# Fitting a helical minibinder to EthD

A binder at this site on EthD, an ethyl tert-butyl ether degradation protein from Sphingomonadales, faces a mixed chemical problem. Leucine, isoleucine, alanine and proline offer nonpolar surface to cover, but beside them lie charged side chains that need either water or a polar partner.

Target sequence: MAKLIVYYPRHEGHKFDRDYYKGTHMDVVNDAWGPHGLTGADVSWPYDDSQPFACLVALNFGSQDEIDAALGSPGTPGVLADVARFTDIEPAIYRTA

Starting 63-residue minibinder: RSREEFARFFRRPFERALRLYLRMIRHKIGSPEERERAIREFMRHFAAAFFERFAPEYREALQ

Structure prediction before any mutation:
């Protein structure tokens, strides 16, 4: 079991369309990375405005090898192209063991 | 004119995405030549996907 954490650090005046993220963007993610072992996504919203991230998602994979295959796959540019549809924040990643 | 505006619209999303992508595939890049190839291929796929997502809005703005 391995997780890819994607998080979106806040900045003054940032935009983040939560409905698009939960719906259309997750469809894009599942289409691109489902073939590479993605089994689920646990989205977390900030408790309040004092939190450092506008959004944090834990993407569940079966192994680190599956994460590597997903990130290096031909679908990944499309996932990243879709980010502009819901936010101007630059995403960051954190890989767990 | 609208072409120039769209190019400016593209640039920042592309730069943000490329930085993350290079972090994502760092382990698979072993040479400067591999890095250049990866950037070119990423740009091709990213641009195609990006224009597809925003092309309807672009076409509507031209009508």
């Amino acid at each position: 079991m391995a997780k890819l954490i994607v998080y979106y650090p806040r900045h003054e005046g940032h935009k983040f369309d939560r409905d698009y993220y939960k719906g259309t963007h997750m469809d894009v993610v599942n289409d691109a990375w489902g073939p590479h072992g993605l089994t689920g996504a646990d989205v977390s919203w900030p408790y309040d405005d004092s939190q450092p991230f506008a959004c944090l998602v834990a993407l569940n994979f079966g192994s680190q090898d599956e994460i590597d295959a997903a990130l290096g796959s031909p679908g990944t540019p499309g996932v990243l192209a879709d980010v502009a549809r819901f936010t101007d924040i630059e995403p960051a990643i954190y890989r767990t063991a | 004119r609208s072409r120039e505006e769209f190019a400016r619209f593209f640039r920042r999303p592309f730069e943000r995405a490329l930085r993350l992508y290079l972090r994502m595939i760092r382990h698979k890049i072993g040479s400067p030549e591999e890095r250049e190839r990866a950037i070119r291929e990423f740009m091709r796929h990213f641009a195609a996907a990006f224009f597809e997502r925003f092309a309807p809005e672009y076409r509507e703005a031209l009508q």

The binder's first helix reaches target residues including D68, L71, L80, E90 and I93, while its second lies along the target helix from P77 to R85. All structures and binding changes here come from computer prediction, with no laboratory measurement. Each variant mutates the working design, meaning the best binder so far.

## 1. F46V + E57Q

Would F46V + E57Q be a gain or a loss for binding? A large loss is predicted.

In the starting binder's second helix, F46 rests against target L80 and A81, and E57 forms a salt bridge with target R85. The variant cannot be placed reliably, so its contacts are unknown. Losing an aromatic ring or a negative charge could each be costly, and neither mutation is kept.

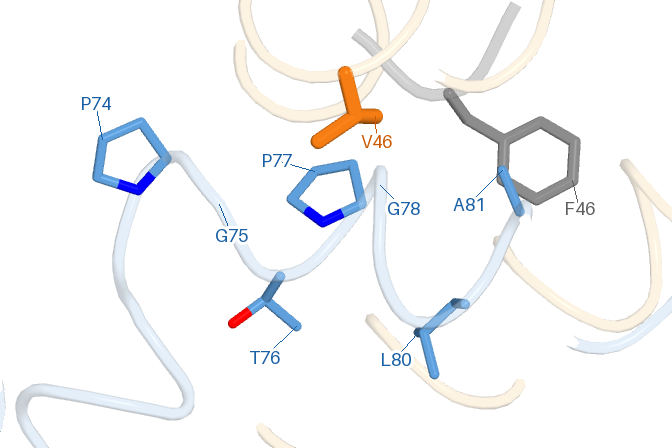
F46V, overlaid on the earlier pose near target P77, L80 and A81, with the old side chain gray, the new one orange and target residues blue. Here and below, any dashes link polar atoms that lie close in one sampled model; the description keeps to bonds found in a majority of the models.

## 2. L20I + I25Y

Would L20I + I25Y be preferred over the working design? No, the working design is predicted to bind far better and stays.

On the first helix, binder L20 meets target P91 and I93, whereas isoleucine reaches only P91. Tyrosine at 25 presses against target L71 and G72, which I25 only grazed, but binder Y21 loses target L80. Altered branching or added bulk may unsettle the helix's fit.

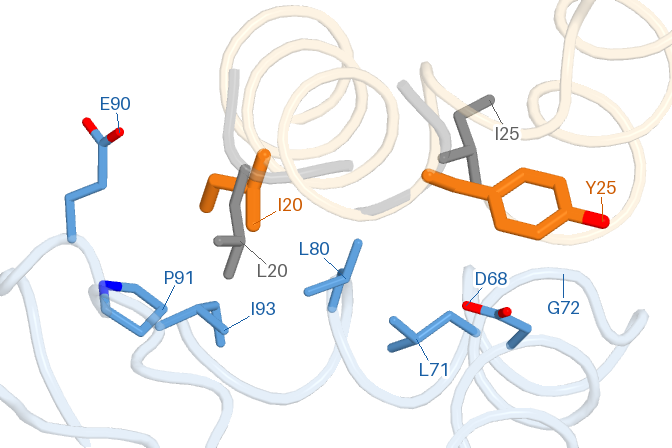
L20I + I25Y beside target L71, G72, P91 and I93.

## 3. I25V + R53A + F54Y

Is I25V + R53A + F54Y predicted to bind more strongly? No, it appears weaker and is set aside.

Alanine at binder position 53 still touches target R85 but gives up arginine's salt bridge to target D82. Next door, Y54 keeps the packing on target A84 and R85 and adds hydrogen bonds to their backbone. Binder position 25 remains marginal. The missing charge pair is a plausible cost, though it is not tested alone.

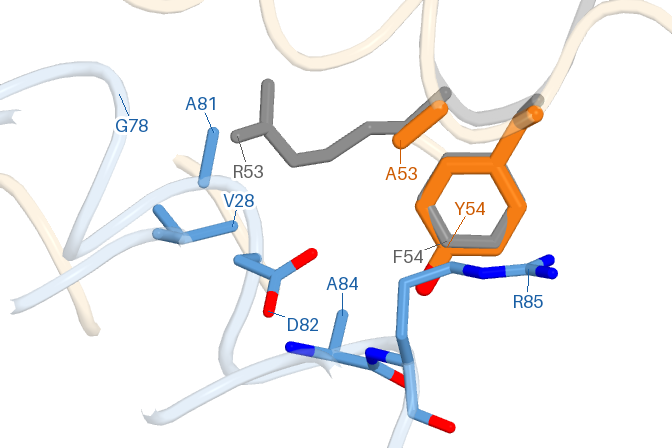
R53A + F54Y with target D82, A84 and R85.

## 4. F50L + F54I

Does F50L + F54I favor binding or disfavor it? The prediction strongly disfavors it, so both phenylalanines stay.

On the second helix, binder F50 brushes target A81 and A84, while leucine finds no lasting contact. Binder F54 covers target A84 and R85, while isoleucine scarcely reaches R85. Binder R53 also ends up near the like charge of target R85. The smaller side chains seem unable to fill the space the rings occupied.

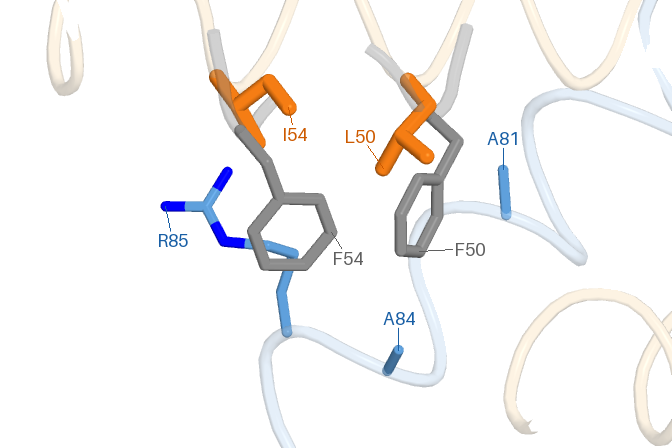
F50L + F54I facing target A81, A84 and R85.

## 5. L20F + K28A

Is L20F + K28A a gain or a loss? A large computed loss, and the pair is dropped.

Phenylalanine at binder position 20 keeps target P91 and I93 and adds L80 and A92. Further along the first helix, alanine removes the hydrogen bond from K28 to the backbone of target D68. Either mutation could be responsible, but touching more target residues evidently does not guarantee a better design.

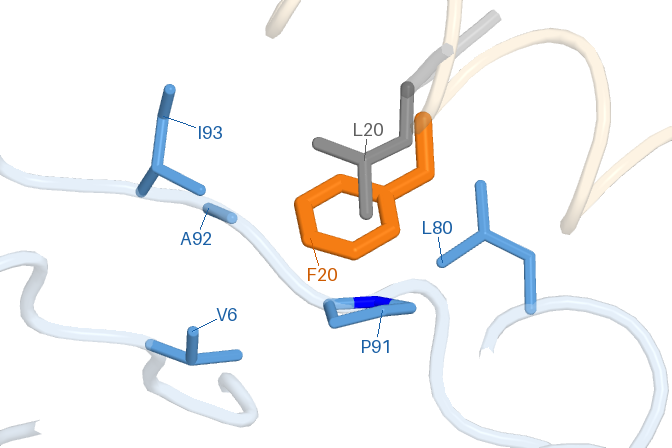
L20F among target L80, P91, A92 and I93.

## 6. F54Y

Would F54Y alone be preferred for engaging the target? No, the working design is expected to bind better and is retained.

Tyrosine keeps the contact with target R85 but loses A84, and the backbone hydrogen bonds of variant 3 do not appear. Since the only addition is a hydroxyl, this spot seems better suited to a wholly nonpolar ring. F54Y may therefore also contribute to the setback in variant 3.

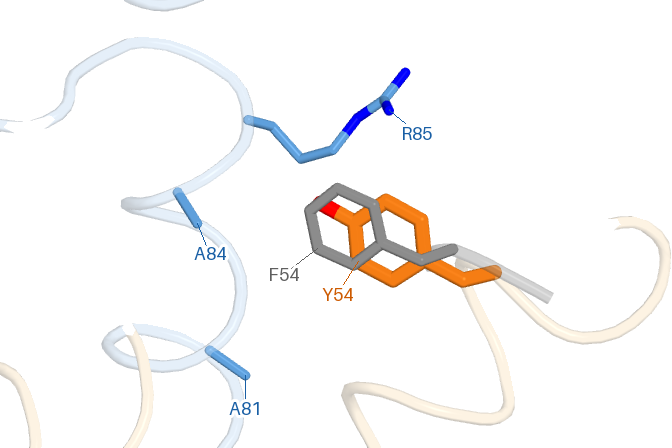
F54Y next to target A81, A84 and R85.

## 7. K28S + F50R + E57L

Is K28S + F50R + E57L predicted to bind more strongly? No, far more weakly, and nothing is carried forward.

No dependable model of this complex emerges. Judging from the earlier structure, serine may be too short to reach target D68, leucine cannot pair with target R85, and arginine puts a charge near target A81 and A84. Their separate effects are unknown.

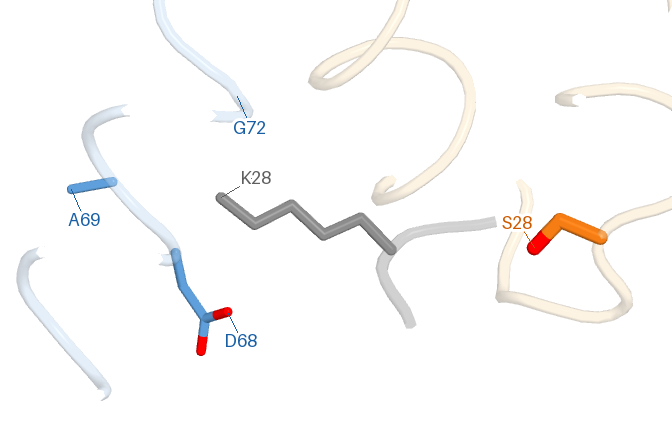
K28S, overlaid on the earlier pose, near target D68, A69 and G72.

## 8. R16K + A17V

Does R16K + A17V help binding or hinder it? It is predicted to hinder it greatly, leaving the working design unchanged.

In the first helix, binder R16 lies against target D88 and E90, and A17 against target L80. The variant's placement is too uncertain to read contacts from. Lysine preserves the charge, whereas valine adds branched bulk that may crowd target L80.

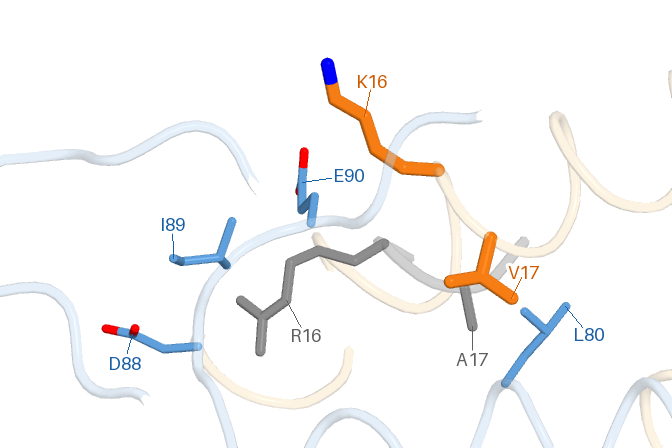
R16K + A17V with target L80, D88 and E90.

## 9. R16K + I25V + M43A

Would R16K + I25V + M43A bring a gain or a loss? A predicted gain, and this becomes the working design.

Binder K16 keeps the contact with target E90 and forms a hydrogen bond to the backbone of target D88. Binder V25 still only skims target L71 and G72, and position 43 has no steady contact before or after. The new bond may help, but the credit belongs to the trio. Lysine's presence here makes A17V the likelier problem in variant 8.

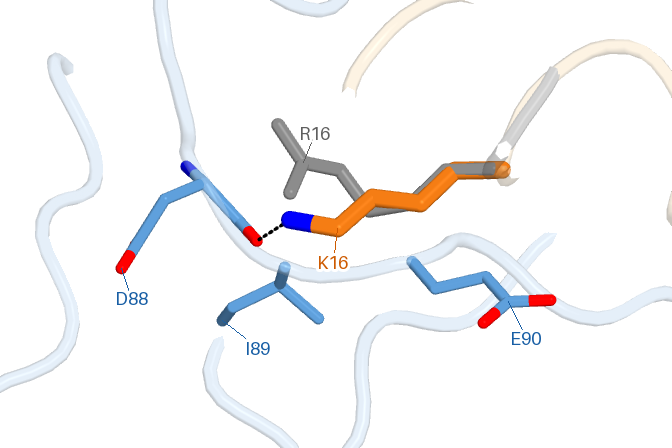
R16K beside target D88, I89 and E90.

## 10. A17S + K28H

Would A17S + K28H be preferred over the new working design? No, its modelled binding is far weaker, and it is discarded.

Serine at binder position 17 still touches target L80, but brings a hydroxyl to a nonpolar contact. Histidine at 28 stays against target D68 without lysine's backbone hydrogen bond. Binder H27 also loses its contacts with D68, and binder M24 loses L80, suggesting that the disturbance spreads along the first helix.

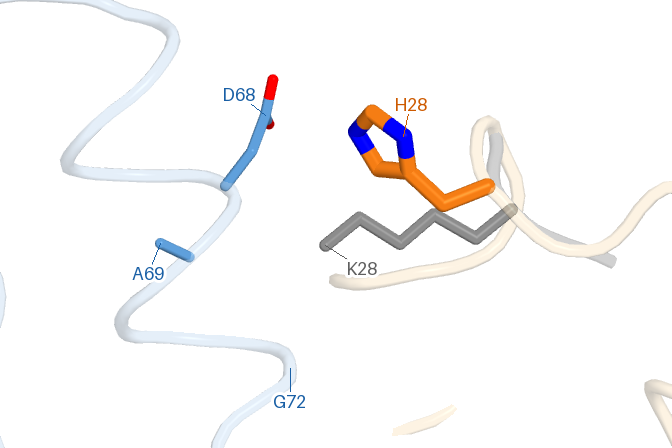
K28H near target D68, A69 and G72.

## 11. K28L

Is K28L predicted to strengthen binding? No, it appears to weaken it, so lysine stays.

Leucine can lie against target D68, but its side chain cannot donate a hydrogen bond to that residue's backbone. New contacts from binder V25 to target L71 and from binder H27 to target R95 do not make up the difference. This single mutation suggests that lysine's polar tip matters.

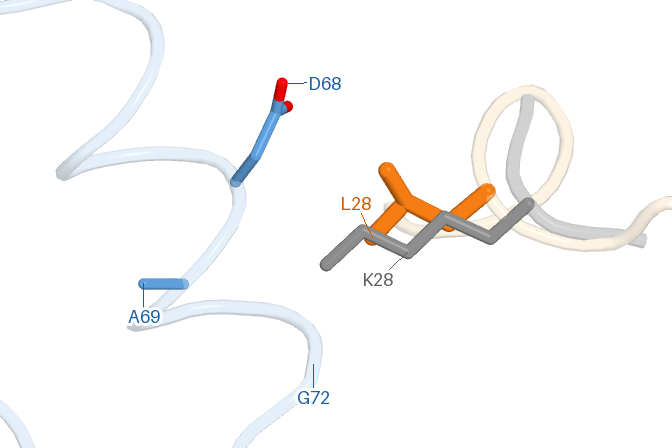
K28L alongside target D68, A69 and G72.

## 12. M24T

Does M24T favor binding or disfavor it? It heavily disfavors predicted binding and is not kept.

From the first helix, binder M24 spans target L71, L80 and I93. Threonine, shorter and partly polar, reaches only L71. Methionine's long, flexible side chain probably fills a nonpolar space that threonine leaves open.

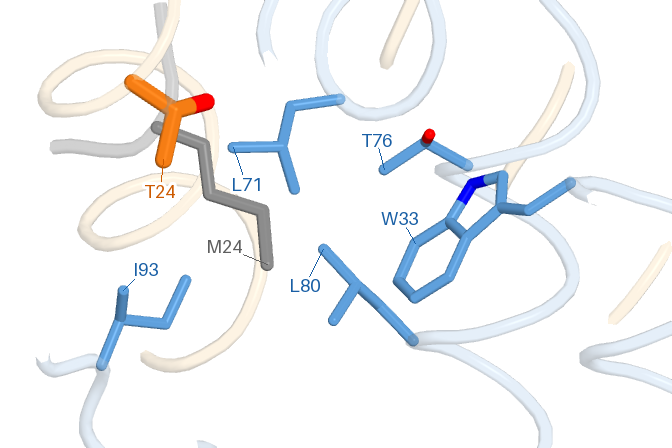
M24T amid target W33, L71, L80 and I93.

## 13. V25L + A49R + F54E

Is V25L + A49R + F54E a gain or a loss for binding? The prediction is a large loss, and the working design stands.

Two faint contacts grow firmer: binder L25 settles against target L71, and R49 against target G78 and A81. Glutamate at 54, however, abandons target A84 and hardly meets R85, forming no salt bridge despite their opposite charges. Loss of the ring is a likely cost, consistent with variant 4.

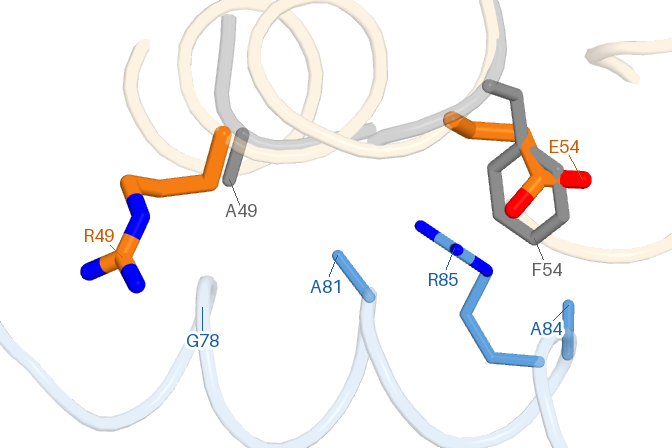
A49R + F54E along target G78, A81, A84 and R85.

## 14. P13G + H45A

Would P13G + H45A be preferred for engaging EthD? Yes, it is predicted to bind better, and both mutations join the working design.

Glycine at binder position 13 gives up proline's contact with target A84, but binder F9 now meets that residue, and L20 gains target A92. In the second helix, A45 touches target P77 as histidine did. Removing a proline may let the first helix settle differently, although H45A could equally contribute.

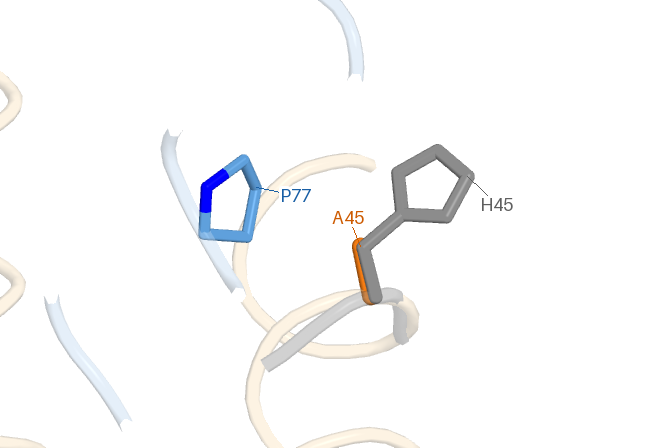
H45A opposite target P77.

## 15. R1M

Is R1M predicted to bind more strongly? Yes, it appears to, and it is carried into the working design.

The binder's first residue sits in a loop and makes no lasting contact with the target as either arginine or methionine. The mutation removes a positive charge, but the contacts do not explain the improvement.

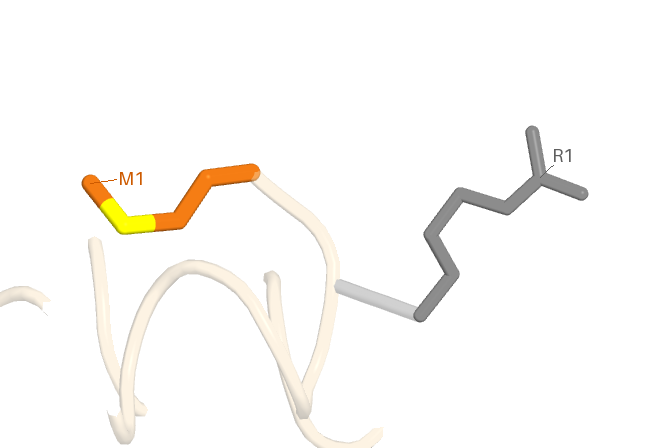
R1M, with the old binder overlaid on the new pose and no target residue near enough to draw.

## 16. K16Y + E57D

Does K16Y + E57D work for binding or against it? Against it, by prediction, so neither mutation is adopted.

Tyrosine at binder position 16 lies on target I89 and E90 but lacks the hydrogen bond to the backbone of D88. Aspartate at 57 keeps the negative charge yet loses the salt bridge to target R85, probably because it is one carbon shorter. Binder Y21 and M24 also lose target L80.

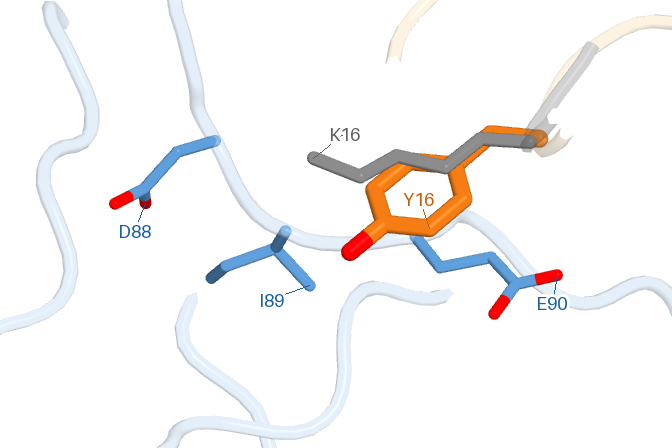
K16Y with target D88, I89 and E90.

## 17. M24Y

Would M24Y be a gain or a loss? A computed loss, and methionine remains.

Tyrosine keeps target I93 and picks up A92, but leaves L71 and L80. Binder L20 trades target A92 for L80, and binder Y21 loses target T76 and L80. With both threonine and tyrosine faring worse, position 24 seems to depend on shape and flexibility as well as size.

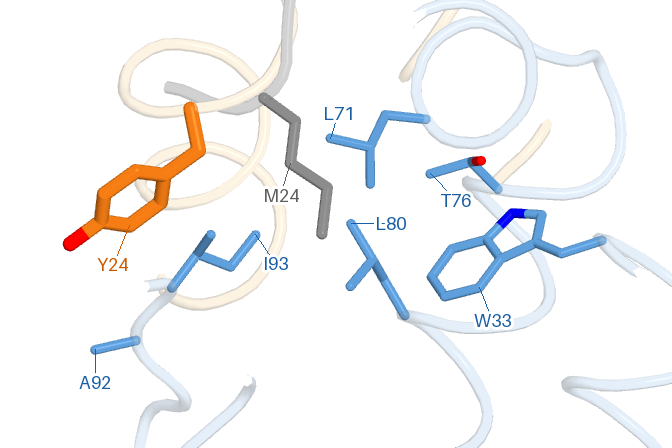
M24Y among target L71, L80, A92 and I93.

## The resulting design

The best design carries R1M + P13G + R16K + I25V + M43A + H45A, from variants 9, 14 and 15. It is predicted to bind far better than the starting binder, and its interface is modelled with confidence.

Its sequence: MSREEFARFFRRGFEKALRLYLRMVRHKIGSPEERERAIREFARAFAAAFFERFAPEYREALQ

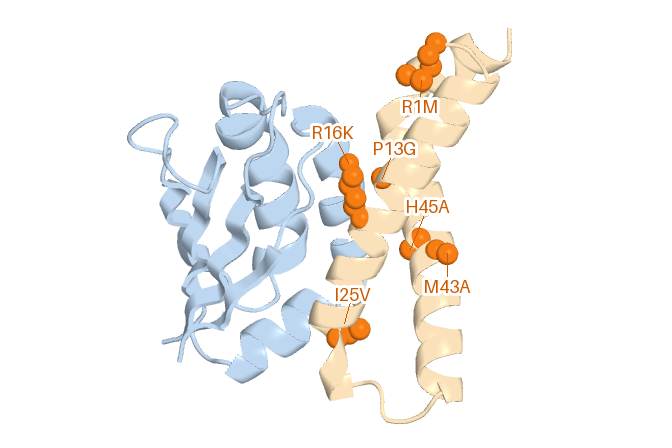
The whole final complex, with the target pale blue, the binder pale orange and side chains that differ from the start as orange spheres.

## What EthD wants from a binder

The predictions favor a closely fitted nonpolar center around target L71, L80 and I93. The binder supplies it through A17, L20, Y21, M24, F42 and F46, with the clearest evidence for flexible methionine at 24. They also favor phenylalanine at binder position 54, against target A84 and R85.

Around that center, the favored designs use long polar side chains. Binder K16 and K28 donate hydrogen bonds to the target backbone at D88 and D68, while binder R19, R53 and E57 pair with target E90, D82 and R85, respectively. Small residues at binder positions 13 and 45 are favored as a pair.

The predictions argue against replacing binder M24, K28 or F54 with the alternatives tried. More tentatively, because those mutations come in combinations, they discourage enlarging A17, reshaping L20, shrinking the second helix's aromatic residues, and shortening or neutralizing the salt-bridge partners.